User: How can a nanobody grip an exposed strand edge, where backbone groups need hydrogen-bond partners and charged side chains lie among greasy ones? My target is a ribonuclease inhibitor-like protein from Megalobrama amblycephala, possibly a single domain of it.

Target: MSFNDLQDSGVKLLSDGLKSPNCQLEKLRLCGCKVTDIGCGYLASALRSNPSHLRELDLRGNNLGESGVKMLSDLLNDPNCTLNKFMYVEQ

Starting nanobody: EVQLVESGGGLVQPGGSLRLSCAASGRTGSTTEMGWYRQAPGKGRELVAGIDAGTGSTGYADSVKGRFTISRDNAKNTLYLQMNSLRPEDTAVYYCAFLIETGPGPKEQFVEYWGQGTLVTVSS

Backbone model:
């Protein structure tokens, strides 16, 4: 699933959907969607607070900042998080 | 530790052609994908063309199919974009990007490196 020009506010709405107990999404692609560290925060919160099925996150083409990258990279080390693949642009 | 340097941009008339080059240096051995992106004023970056490093399979945005050709020279560690039949809407800063797999283990992290960009202006 990919969206163009979603921005951080759109990422918040998407993150609310990811928290749904019936969400079965395994792969999320938000390439070039003007996501910043703010959007990364929404995604990280969603992926920690719900038994998510999301396994792969592709955020290439966004300016996430070092803070945004760290928030999401840390999920790869979290044993309670299902995320096991993360793609981003070098900061 | 990967550096990408684009060249070949410039001013060209509609219908003209340009060839962009991207010279890569550093630790490029774990490259999984390579591609060209562009960013027009006031818009987000969009993928223009890509090559899968393992299979050599190419893909193109619909807006450039039949006009643009991506290619590589592995011996020179260089990626190319041949742009023919240029239109004013192709005006953008063009960036090359290499996707590099980092670290071993069961969790996969991929870092994409970008060049500084080369400006293409298509105007009469």
């Amino acid at each position: 699933m990919s969206f163009n020009d979603l921005q951080d506010s759109g990422v918040k709405l998407l993150s609310d959907g990811l928290k749904s107990p019936n969400c079965q999404l395994e792969k999320l692609r938000l390439c070039g969607c003007k996501v910043t560290d703010i959007g990364c925060g929404y995604l990280a919160s969603a992926l920690r607070s719900n038994p998510s099925h999301l396994r792969e996150l592709d955020l290439r083409g966004n300016n996430l900042g070092e803070s945004g990258v760290k928030m999401l990279s840390d999920l790869l080390n979290d044993p309670n998080c299902t995320l096991n693949k993360f793609m981003y642009v070098e900061q | 530790e990967v550096q990408l340097v684009e060249s070949g941009g410039g001013l060209v008339q509609p219908g003209g052609s340009l060839r962009l080059s991207c010279a890569a240096s550093g630790r490029t051995g774990s490259t999984t994908e390579m591609g060209w992106y562009r960013q027009a004023p006031g818009k987000g970056r969009e993928l223009v063309a890509g090559i899968d490093a393992g299979t050599g399979s190419t893909g193109y945005a619909d807006s450039v199919k039949g006009r643009f050709t991506i290619s590589r020279d592995n011996a020179k560690n260089t990626l190319y974009l041949q742009m023919n039949s240029l239109r004013p809407e192709d005006t953008a800063v063009y960036y090359c990007a290499f996707l590099i797999e980092t670290g071993p283990g069961p969790k996969e992290q991929f870092v994409e490196y970008w060049g500084q960009g080369t400006l293409v202006t298509v105007s009469s």

Reply: Every structure and binding effect here is computed, with none measured. Numbering is sequential along each chain, not an antibody scheme. The binder's CDR3 loop, from Lys107 to Tyr113, runs alongside the target's Lys85 to Val89 strand, pairing backbone to backbone. The target's Arg60 lies on one side, and its helix residues Ser73 and Leu76 on the other.

User: The binder's Glu33, in CDR1, only grazes the target's Arg60. Which binds more strongly, E33R or the starting design?

Reply: The starting design is predicted to bind more strongly. The candidate has no reliable pose, perhaps because the swap sets one positive charge against another.

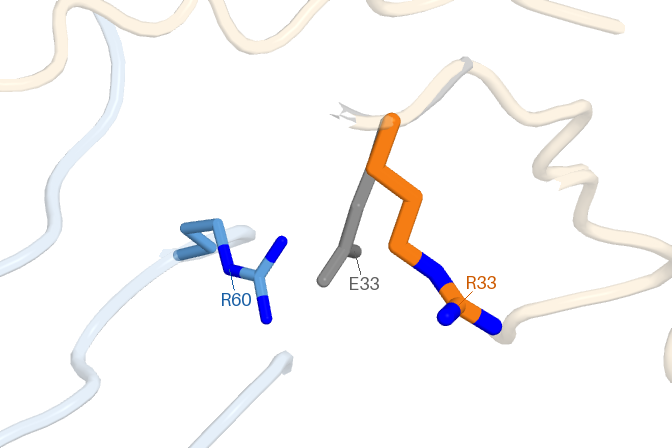
E33R overlaid on the starting pose near the target's Arg60, with the old side chain gray, the new one orange and target residues blue. These views use one predicted model apiece and draw its polar contacts as dashes; some don't hold up in repeat predictions, and the text doesn't count them.

User: In CDR3, Lys107 rests against the target's Leu76 and Asn84 and hydrogen-bonds to the backbone of Leu76 and Leu83. Which way does K107L move binding?

Reply: Downward, in the prediction, and the binder's placement becomes uncertain. Leucine keeps hydrocarbon bulk but lacks the amino group that probably reaches those backbone carbonyls.

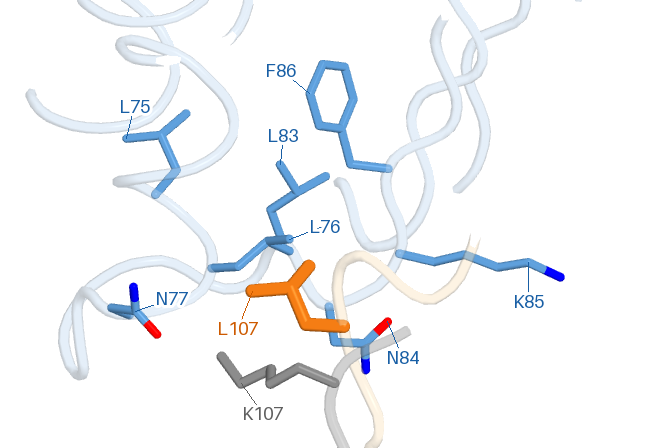
K107L overlaid on the starting pose, near the target's Leu76, Leu83 and Asn84.

User: Leu99, also in CDR3, brushes the target's Arg60 and Met87. Would L99Y destabilise the complex?

Reply: Yes, the modelled complex is likely destabilised, with no dependable arrangement. Such light contacts explain little, though tyrosine may fit this space less well than leucine.

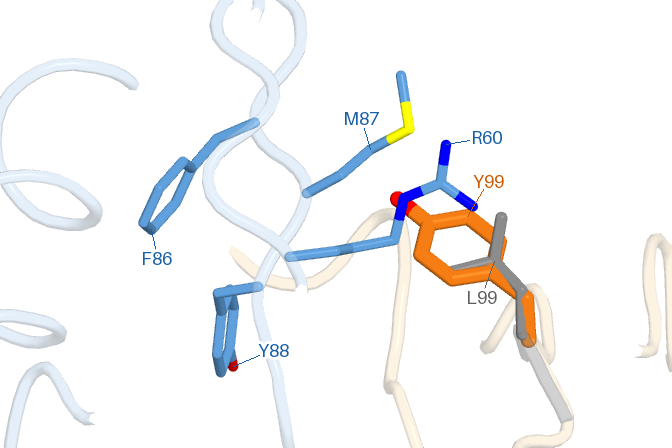
L99Y overlaid on the starting pose, near the target's Arg60 and Met87.

User: K107N puts an amide in place of the lysine that bonds to the target's Leu76 and Leu83 backbone. Does it at least match the starting design?

Reply: No, it is predicted to fall short, and its pose is unresolved. Asparagine can donate hydrogen bonds, but it is short and neutral, so polarity alone seems insufficient here.

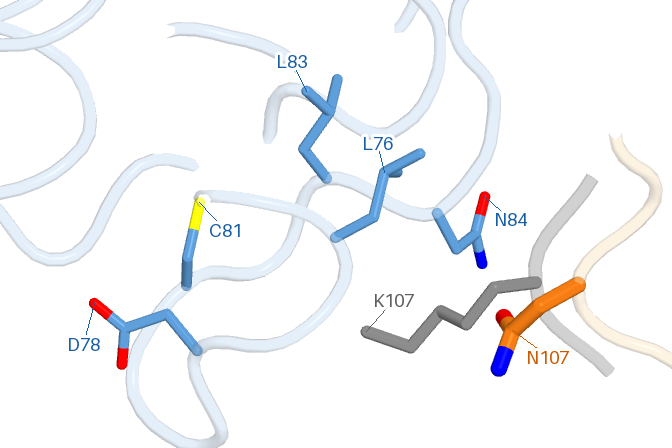
K107N overlaid on the starting pose, near the target's Leu76, Cys81, Leu83 and Asn84.

User: Val111 in CDR3 lies against the target's Tyr88 and Glu90. How does V111H fare?

Reply: It fares worse in the model, which cannot place it with confidence. Valine's branched shape favors an extended strand, and a larger, polar ring may disturb that geometry.

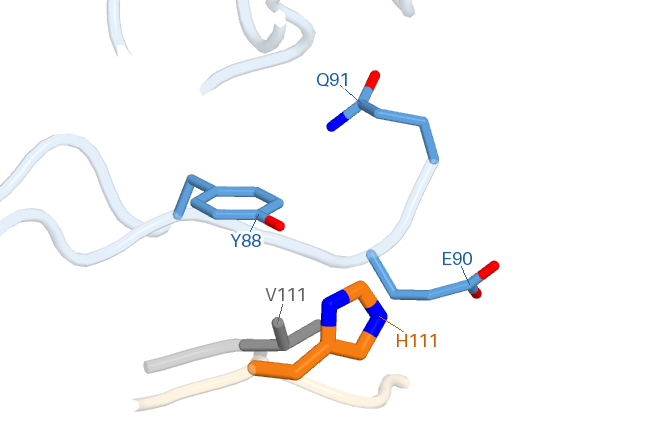
V111H overlaid on the starting pose, near the target's Tyr88 and Glu90.

User: Glu112 in CDR3 forms a salt bridge with the target's Arg60, touches Val89 and pairs with the backbone of Tyr88 and Glu90. How does E112L rank against the starting design?

Reply: The starting design has the stronger predicted binding, and the candidate lacks a trustworthy pose. Leucine could still pair through its backbone, so the missing charge opposite Arg60 is the likely cost.

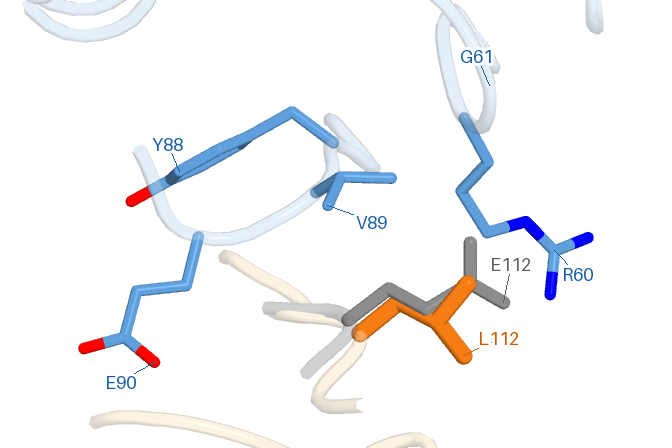
E112L with the target's Arg60, Tyr88, Val89 and Glu90.

User: Phe110 in CDR3 sits against the target's Lys85 and Met87 and pairs with the backbone of Phe86 and Tyr88. In which direction does F110W shift binding?

Reply: Predicted binding deteriorates, and no clear docking emerges. Tryptophan may be too bulky to lie between those side chains while the backbones stay paired.

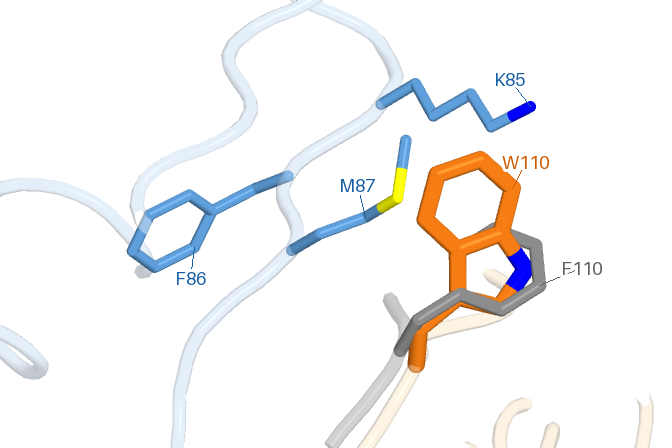
F110W overlaid on the starting pose, near the target's Lys85, Phe86 and Met87.

User: Gly103 in CDR3 has no lasting contact with the target. Would you expect G103T to destabilise the complex?

Reply: No, the complex is predicted to be stabilised, and this candidate becomes the current lead. Thr103 makes no lasting contact either, and the binder's Gln109 stops leaning on the target's Tyr88, so contacts don't explain the gain. Threonine might restrict a flexible loop.

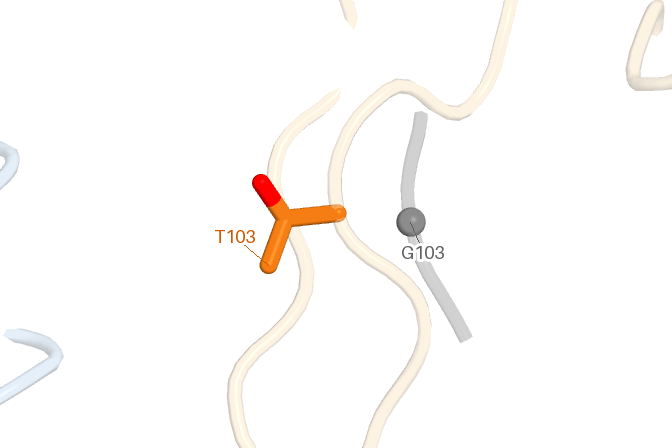
G103T, with no target residue close enough to be drawn.

User: Lys107 now bonds to the target's Cys81 and Leu83 backbone, while Glu108 pairs with the backbone of Asn84 and Phe86. Is K107Q with E108D at least as good as the current lead?

Reply: No, it falls far short in the prediction and has no settled pose. Losing lysine's reach and charge would fit the earlier swaps there, but the shorter acid at 108 may contribute too.

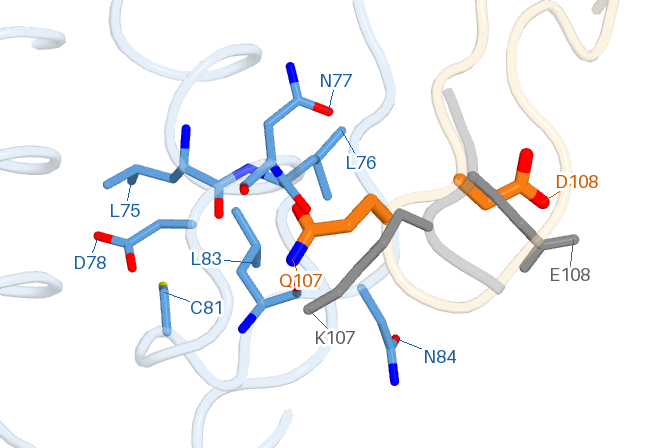
K107Q and E108D overlaid on the lead's pose, near the target's Leu76, Cys81, Leu83 and Asn84.

User: In the current lead, Leu99 touches the target's Arg60, and Phe110 touches Lys85 and Met87. How does L99E with F110L compare?

Reply: It is predicted to fare much worse, with its position on the target undetermined. An acid near Arg60 sounds attractive, but it might crowd the binder's nearby glutamates or remove useful packing. This pair alone cannot tell us which swap is responsible.

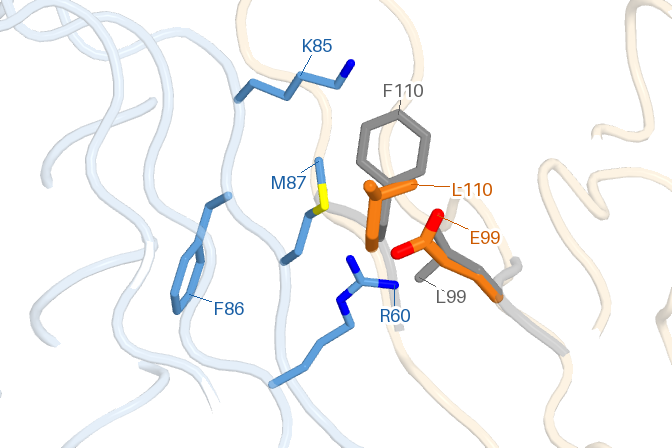
L99E and F110L overlaid on the lead's pose, near the target's Arg60, Lys85 and Met87.

User: Thr102 in CDR3 makes no persistent target contact. Which binds more strongly, T102R or the current lead?

Reply: The current lead, by a wide predicted margin. The candidate cannot be placed reliably, and contacts offer no explanation. A long, charged side chain might alter the loop's shape.

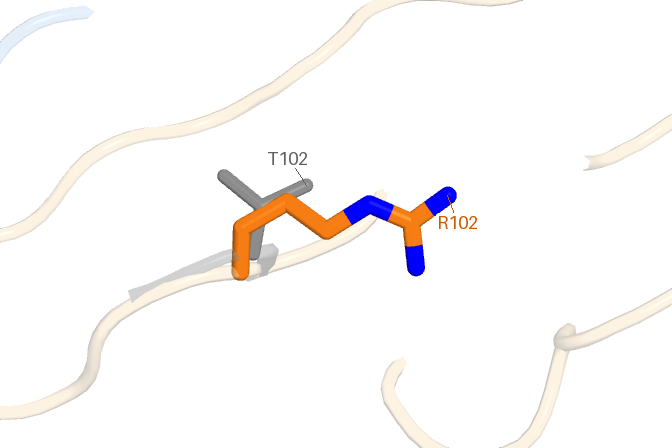
T102R overlaid on the lead's pose, with no target residue close enough to be drawn.

User: Lys107 still touches the target's Leu76 and Asn84 and bonds to the backbone nearby. Which way does binding go with K107V?

Reply: Sharply downward in the model, without a credible pose. Valine, like leucine, asparagine and glutamine, lacks the long, positively charged arm that this site appears to favor.

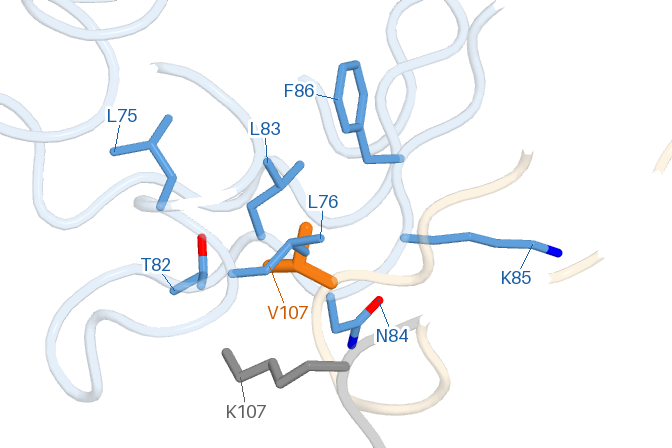
K107V overlaid on the lead's pose, near the target's Leu76, Leu83 and Asn84.

User: Glu112 retains its salt bridge to the target's Arg60 and its contact with Val89. Would E112I destabilise the complex?

Reply: Yes, severely, according to the prediction, and the pose is uncertain. Isoleucine generally suits strands, but that probably cannot make up for leaving Arg60 without this partner.

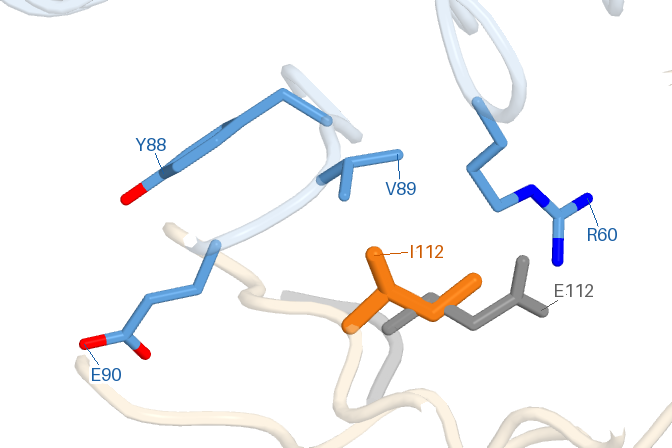
E112I with the target's Arg60, Tyr88, Val89 and Glu90.

User: Gln109 in CDR3 hydrogen-bonds to the target's Ser73 and touches Leu76. I need something at least as good as the current lead. Does Q109L clear that bar?

Reply: Yes, it surpasses it in the prediction and becomes the current lead, keeping Thr103. Leu109 nestles among the target's Ser73, Leu76, Phe86 and Tyr88. Covering this largely hydrophobic patch between helix and strand probably outweighs the lost hydrogen bond. Elsewhere, the binder's Glu108 gains a salt bridge to Lys85, and Lys107 loses its bond to Cys81.

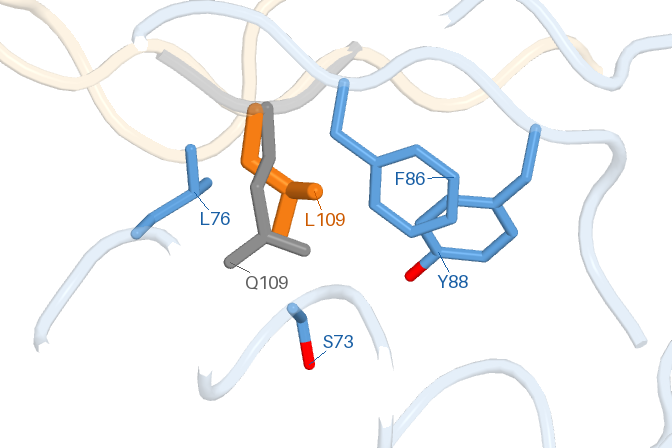
Q109L with the target's Ser73, Leu76, Phe86 and Tyr88.

User: Pro106 in CDR3 just skims the target's Asn84, and Leu109 occupies that patch. How does P106H with L109E fare?

Reply: Far worse, as modelled, and the pose shifts. His106 has no stable contact. Glu109 touches the target's Leu76 and Tyr88 and hydrogen-bonds to Tyr88, but leaves Ser73 and Phe86, while Glu108 loses its bridge to Lys85. A charge on a greasy patch is plausibly costly, though removing proline could also loosen the loop.

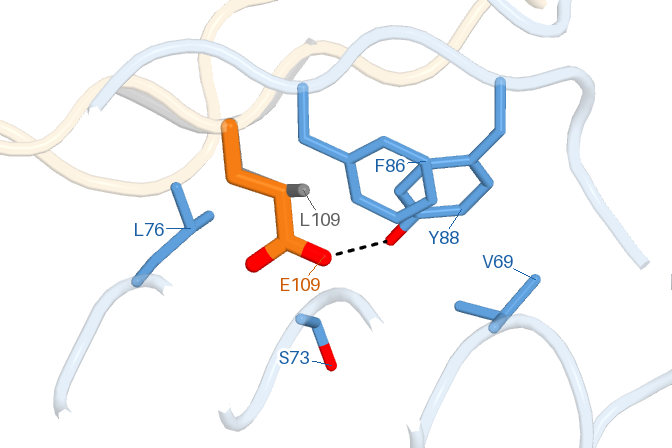
L109E with the target's Ser73, Leu76, Phe86 and Tyr88.

User: Glu108 pairs with the target's backbone and bridges to Lys85, while Leu109 contacts Ser73, Leu76, Phe86 and Tyr88. How does E108T with L109F rank against the current lead?

Reply: The current lead is predicted to bind much more strongly. Thr108 keeps the backbone pairing but loses both packing and salt bridge with Lys85. Phe109 touches the same residues as leucine, and the binder's Lys107 switches its backbone bond from Leu83 to Leu76. The lost Lys85 contact or the ring's bulk could be responsible, and the two aren't separated.

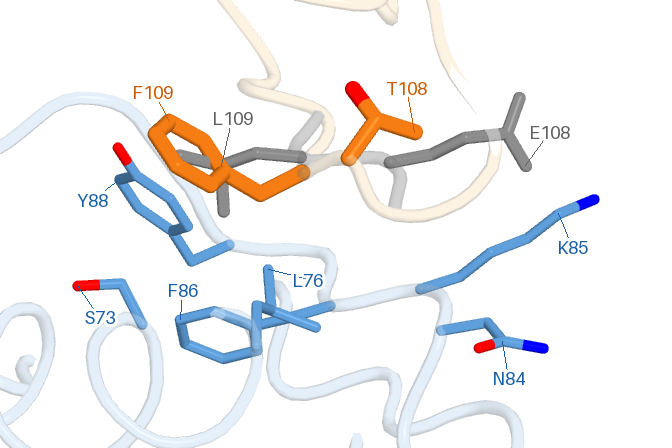
E108T and L109F with the target's Ser73, Leu76, Lys85, Phe86 and Tyr88.

User: Ser30 in CDR1 has no regular target contact, and Phe110 still lies against the target's Lys85 and Met87. In which direction does S30G with F110L move binding?

Reply: Upward: predicted binding improves, and both swaps join the current lead. Gly30 makes no regular contact, and Leu110 preserves phenylalanine's contacts and backbone pairing. The binder's Glu33 and Glu108 lose salt bridges to Arg60 and Lys85 respectively, so contacts don't account for the gain. Neither swap can take sole credit, but leucine at 110 is tolerated here, which casts suspicion on L99E in the earlier pair.

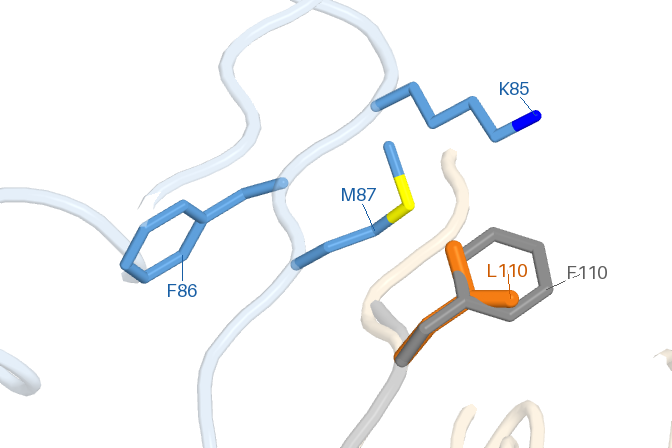
F110L with the target's Lys85, Phe86 and Met87.

User: Glu112 still bridges to the target's Arg60 and touches Val89. Would E112F destabilise the complex?

Reply: Yes, the predicted destabilisation is large, and no convincing pose remains. An aromatic ring can stack against arginine, but here it seems no better able than leucine or isoleucine to replace the negative charge.

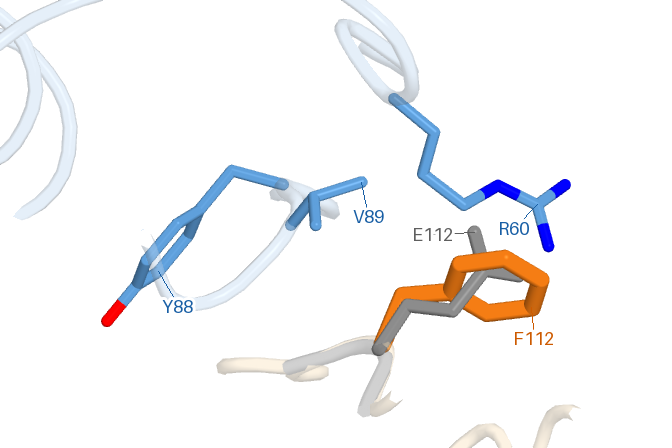
E112F with the target's Arg60, Tyr88 and Val89.

User: Which design comes out best overall, and what does this target want?

Reply: The best carries S30G, G103T, Q109L and F110L. Its predicted binding is far better than the start's, with moderate confidence in the interface.

Final nanobody: EVQLVESGGGLVQPGGSLRLSCAASGRTGGTTEMGWYRQAPGKGRELVAGIDAGTGSTGYADSVKGRFTISRDNAKNTLYLQMNSLRPEDTAVYYCAFLIETTPGPKELLVEYWGQGTLVTVSS

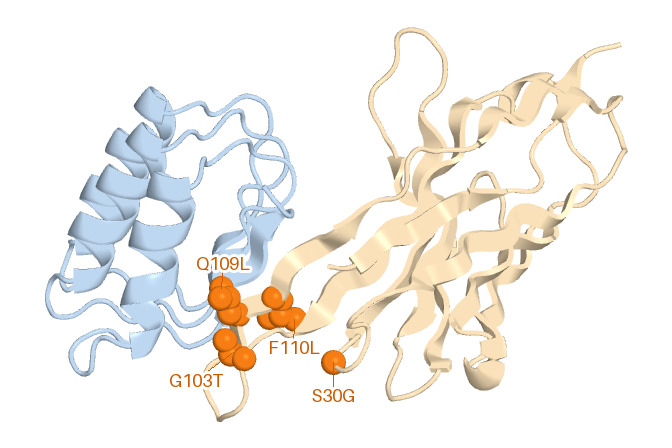
The whole final complex, with the target pale blue, the binder pale orange and side chains that differ from the start shown as orange spheres.

The predictions favor an extended CDR3 whose residues 108, 110 and 112 pair with the target's backbone from Asn84 to Glu90. They favor charge at each end: Lys107 reaching the backbone at Leu83, and Glu112 meeting Arg60.

Between them, the preference is for modest hydrophobic side chains: Leu109 against the target's Leu76, Phe86 and Tyr88, leucine or phenylalanine at 110 against Lys85 and Met87, and Val111 against Tyr88 and Glu90. Glu108 looks worth keeping, though it is only changed in pairs and its salt bridge appears dispensable. Tyr113 touches Glu90 but is untested. Away from the interface, Thr103 helps for unclear reasons.

The predictions argue against neutral replacements at 107, hydrophobic ones at 112, arginine at 33 or 102, and larger rings at 99, 110 or 111.